Q: What are the target and the starting design, and how do they sit together?

A: The target is a peptidylprolyl isomerase from Mamiellales, possibly just one domain: MTRRFGLKGGLAWLGALTFGVLSEQLKTRRETREAIENTEDVRREDLKTVELPSGVTYVEYTRGGGERVRKQYLCAAKLRARAVSAEEAEAYAYDTESAGREIVWSFGGKLGPPLCRGLEEGVAGMRQGGRRVVRVPARLAFGSDGADFPRGGKIDPDRDVEFDVTLTRVSVPPS

The starting binder is a nanobody: QVQLQESGGGLVQAGGSLRLSCAASGNTDSDWAWGWYRQAPGKEREFVAAILWDGSTIYADSVKGRFTISRDNAKNTVYLQMNSLKPEDTAVYYCASGFDGYWGQGTQVTVSS

Both chains are numbered sequentially, without antibody numbering. Structures and binding effects alike are computed, not measured.

The binder's A33, Y37 and A96 gather around the target's loop residue P53. Its W32 and F99 lie against a patch around target A124, while its D29, R45, D54 and D100 form salt bridges with target R70, E51, R117 and R68, respectively. Each round mutates the template, the best design so far.

Q: The first round is D100Q, in CDR3, where the aspartate pairs with target R68. Does the variant bind better or worse?

A: Worse; predicted binding drops. Q100 only grazes target V50, L52 and Y58. A neutral amide probably cannot replace the charge attraction to arginine.

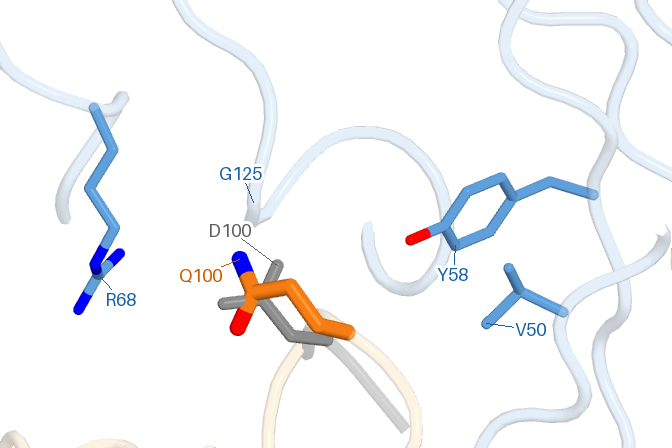
D100Q near target Y58 and R68, with the old side chain gray, the new one orange and target residues blue. Each close-up shows one of several predicted models, with close polar atoms joined by dashes; the text follows the consensus of the predictions, so the two can differ.

Q: Binder G101, in CDR3, lightly touches the target's V50–L52 strand. Is G101W enhancing, neutral or detrimental?

A: Strongly detrimental in the prediction. No reliable pose emerges, perhaps because an indole ring cannot fit so close to the strand.

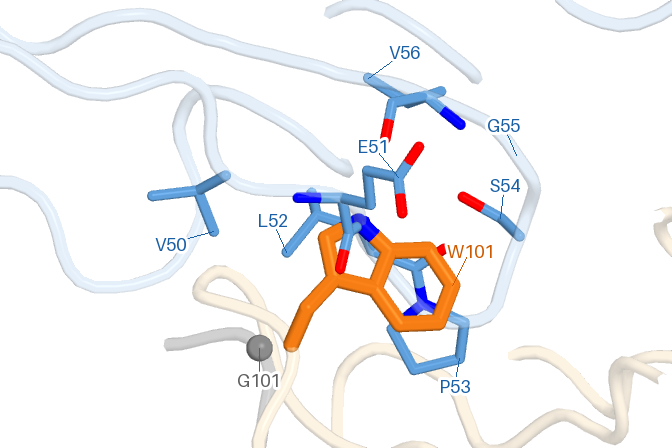
G101W laid onto the earlier pose, beside target V50 through V56.

Q: Binder I58, in CDR2, rests on target R139 and L140. Would I58F make the complex more or less stable?

A: Less stable, as modelled. F58 keeps L140 but loses R139. The branched side chain may suit this helical surface better than a flat ring.

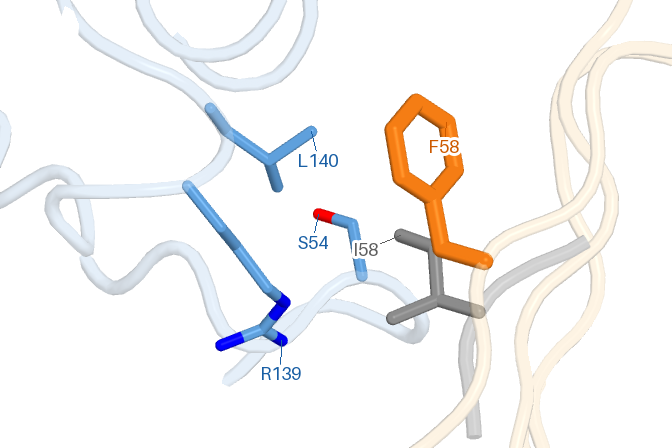
I58F with target S54, R139 and L140.

Q: Binder F99, in CDR3, lies against target R68, A124 and G125. Does F99I hurt binding?

A: Yes, predicted binding suffers badly, and the binder has no convincing placement. Isoleucine is also hydrophobic, so the ring's shape and reach probably matter.

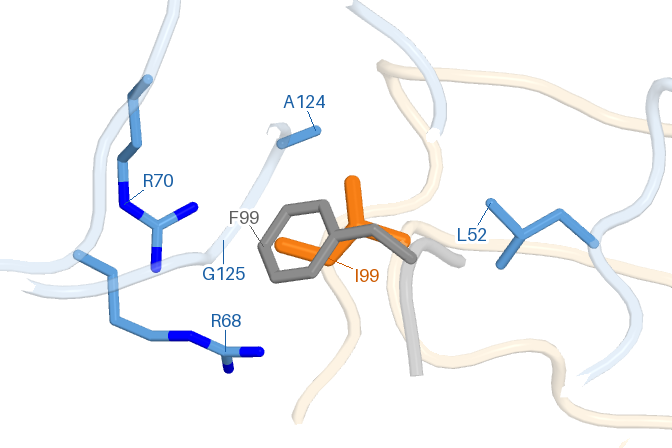
F99I with target R68, A124 and G125.

Q: Would D100G, at the aspartate paired with target R68, strengthen the grip?

A: No, the predicted grip is far weaker, with no dependable pose. Like glutamine, glycine gives up the charge, and it may also loosen CDR3.

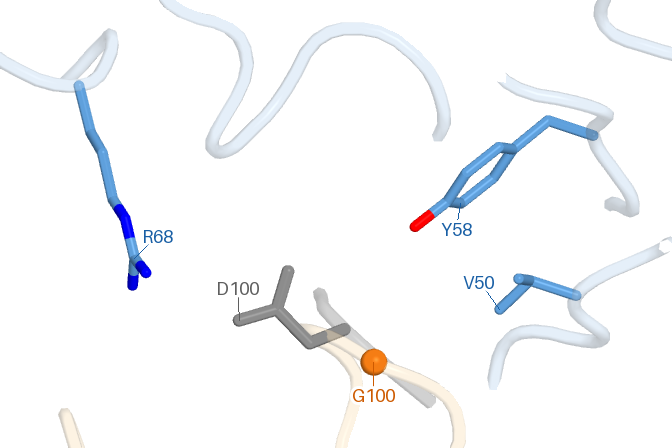
D100G with target V50, Y58 and R68.

Q: Binder W32, in CDR1, contacts target F107, E121 and A124 and hydrogen-bonds to E121. Is W32T better or worse?

A: Better; computed binding improves, and this becomes the template. T32 makes no lasting contact, but binder L52 now reaches target E121 and binder W53 reaches target F107. Binder D29 also takes over the R68 salt bridge from D100. Removing the bulky ring may let CDR2 settle closer.

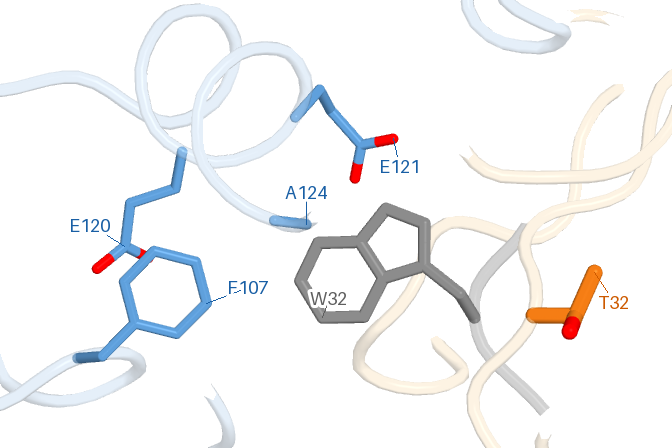
W32T with target F107, E121 and A124.

Q: Next come W53F, A96N and F99Y together. Binder W53, in CDR2, covers target K71, F107, G108, E120, E121 and A124, its backbone hydrogen-bonding to E121. Binder A96, in CDR3, touches P53. Binder F99 lies on R68, A124 and G125, its backbone bonding to target Y58. How would you classify the combination?

A: Enhancing, by prediction, so all three enter the template. F53 keeps E121, A124 and its backbone bond, and Y99 keeps the phenylalanine's contacts. N96 still touches P53 and adds a hydrogen bond to target E51's backbone, a natural partner for an amide. Binder F47 gains target S54, while the D29–R68 bridge and bonds from binder Y37 and W103 to the backbones of target P53 and E51 disappear. This round cannot single out any one mutation.

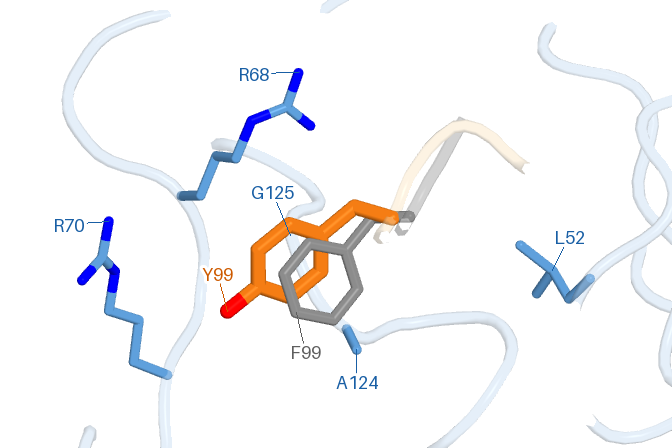
F99Y with target R68, A124 and G125.

Q: Binder G35, in CDR1, just brushes target P53. With G35A, is the complex more or less stable?

A: Much less stable in the prediction. A35 does press on P53, but binder Y37 loses both P53 and its bond to target G55's backbone, and the binder's R45 loses target E51. Even a methyl group seems to push the target loop out of its seat.

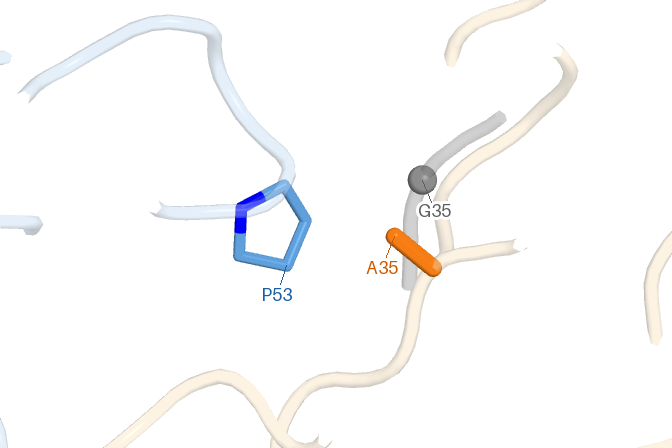
G35A beside target P53.

Q: Does G35W, at that same glycine beside target P53, hurt binding?

A: Yes, severely, as computed, and no credible pose remains. Together with alanine, this suggests there is no room for a side chain.

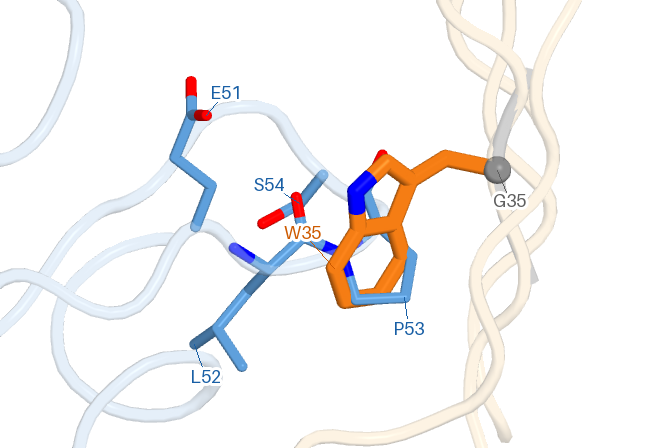
G35W laid onto the earlier pose, near target E51 through S54.

Q: Binder S97, in CDR3, only skims target P53. Would S97Y strengthen the grip?

A: Yes, it strengthens predicted binding and joins the template. Y97 itself still only skims P53. Binder F53 gains target F107 and G108 but loses A124 and its bond to E121, while binder Y99 trades G125 for E121. The tyrosine may reshape the loops indirectly, but the contacts do not clearly explain the gain.

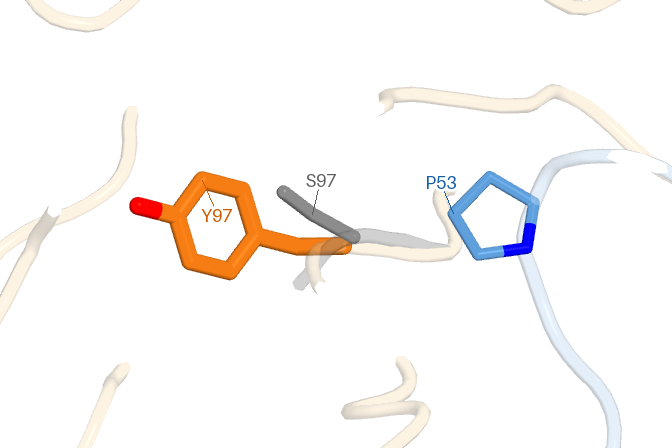
S97Y beside target P53.

Q: Binder D31, in CDR1, rests against target K71 and forms a salt bridge with it. Is D31G better or worse?

A: Neither; predicted binding is about the same, so the template keeps D31. G31 has no persistent contact. Binder S56 gains a hydrogen bond to target R117, and binder F53 and Y99 swap some contacts. These shifts may compensate, or the bridge may be worth little.

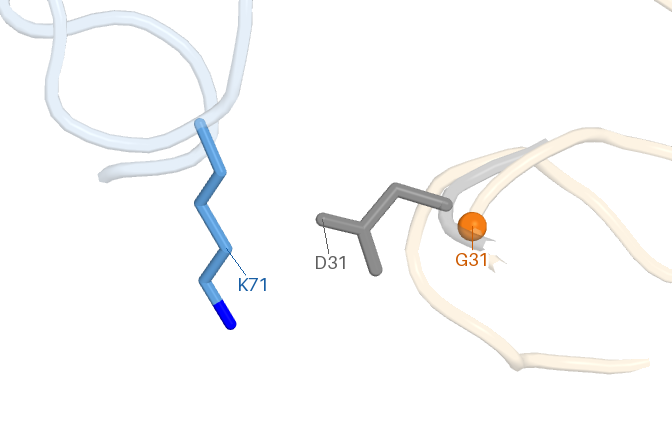
D31G beside target K71.

Q: Binder D54, in CDR2, lies against target R117 in a salt bridge. Is D54Q enhancing, neutral or detrimental?

A: Neutral, as modelled, so D54 stays. Q54 only grazes target K71, E120 and E121, and binder D29 loses target R70. Binder F53 moves from F107 and G108 back to A124 and its E121 bond, and binder Y99 regains R68. This alternative arrangement apparently offsets the lost bridges.

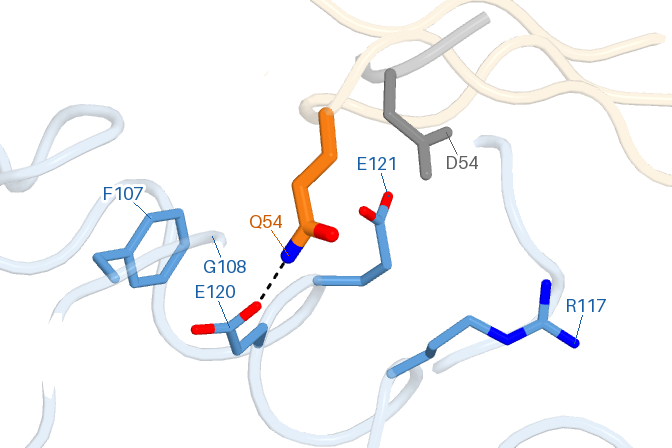
D54Q with target R117, E120 and E121.

Q: Now G35L, N96D and Y97W together. Binder G35 and Y97 brush target P53, while binder N96 contacts target L52 and P53 and bonds to E51's backbone. More stable or less?

A: Far less stable, by prediction, with no trustworthy pose. Leucine probably crowds position 35, as the earlier substitutions suggest, and aspartate lacks the amide's hydrogen-bond donor and brings negative charge near target E51. The individual effects cannot be separated.

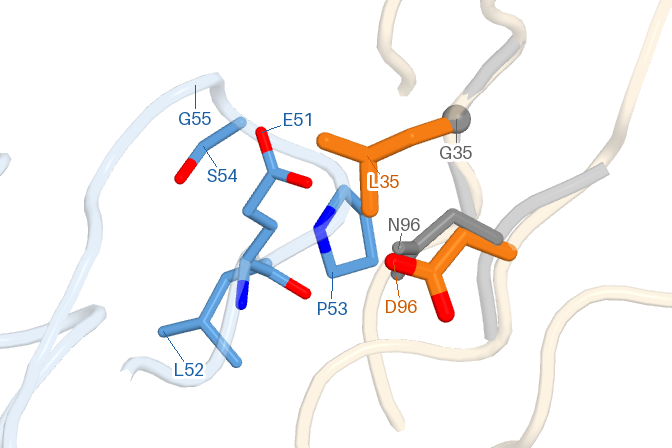
N96D and G35L laid onto the earlier pose, near target E51 through G55.

Q: Binder Y99 now touches target E121 and A124, and its backbone bonds to target Y58. Does Y99F hurt binding?

A: Yes, predicted binding falls sharply, and the pose becomes uncertain. The hydroxyl seems important in this template, although phenylalanine served in the starting design. The contacts do not explain why, since the bond to Y58 uses the backbone.

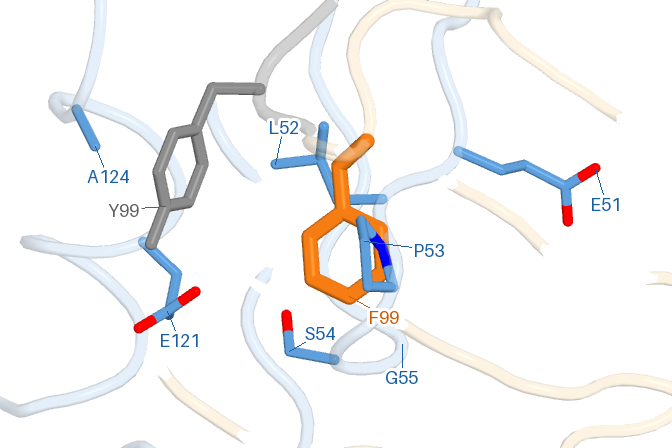
Y99F laid onto the earlier pose, with target P53, E121 and A124.

Q: Binder G98, in CDR3, lightly touches target L52 and P53. Would G98Y strengthen the grip?

A: No, the computed grip weakens greatly, leaving no clear pose. The ring may collide with the target, or the loop may need glycine's backbone freedom.

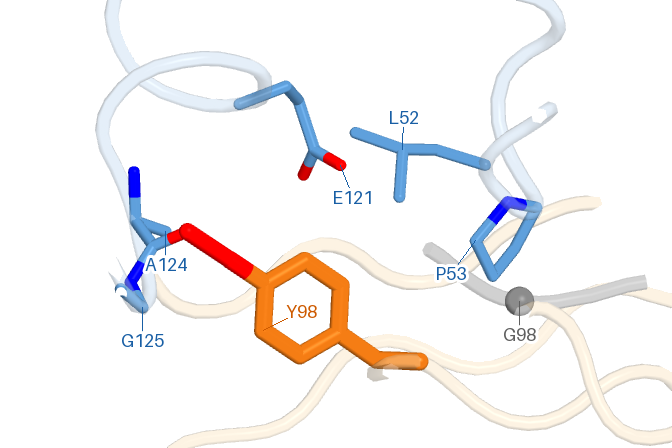
G98Y with target L52, P53, E121 and A124.

Q: Which design comes out best overall?

A: The template carrying W32T, W53F, A96N, S97Y and F99Y. It has a confidently modelled interface and is predicted to bind far better than the start: QVQLQESGGGLVQAGGSLRLSCAASGNTDSDTAWGWYRQAPGKEREFVAAILFDGSTIYADSVKGRFTISRDNAKNTVYLQMNSLKPEDTAVYYCNYGYDGYWGQGTQVTVSS

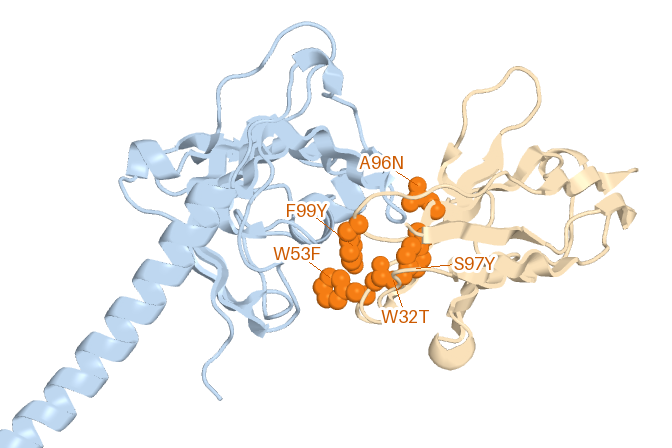
The final complex, target pale blue and binder pale orange, with side chains that differ from the start as orange spheres.

Q: What does this target want from a binder?

A: The predictions favor a close fit around target E51–G55. The binder's A33, Y37 and N96 cradle P53, with Y37 and N96 hydrogen-bonding to target backbone and R45 pairing with E51. Its glycines at 35, 98 and 101 are best kept, especially 35, where even alanine is costly.

Toward target F107, E121 and A124, the predictions favor aromatic side chains at binder 53 and 99, specifically tyrosine at 99 in the final design. They also prefer threonine to tryptophan at 32, tyrosine to serine at 97, and isoleucine to phenylalanine at 58, beside target L140.

Salt bridges count unevenly. Binder D31 and D54 can each be replaced at little predicted cost, whereas D100 matters in the starting design, though its bridge later disappears. Above all, the predictions argue against added bulk around target P53, where a new contact can displace more useful ones.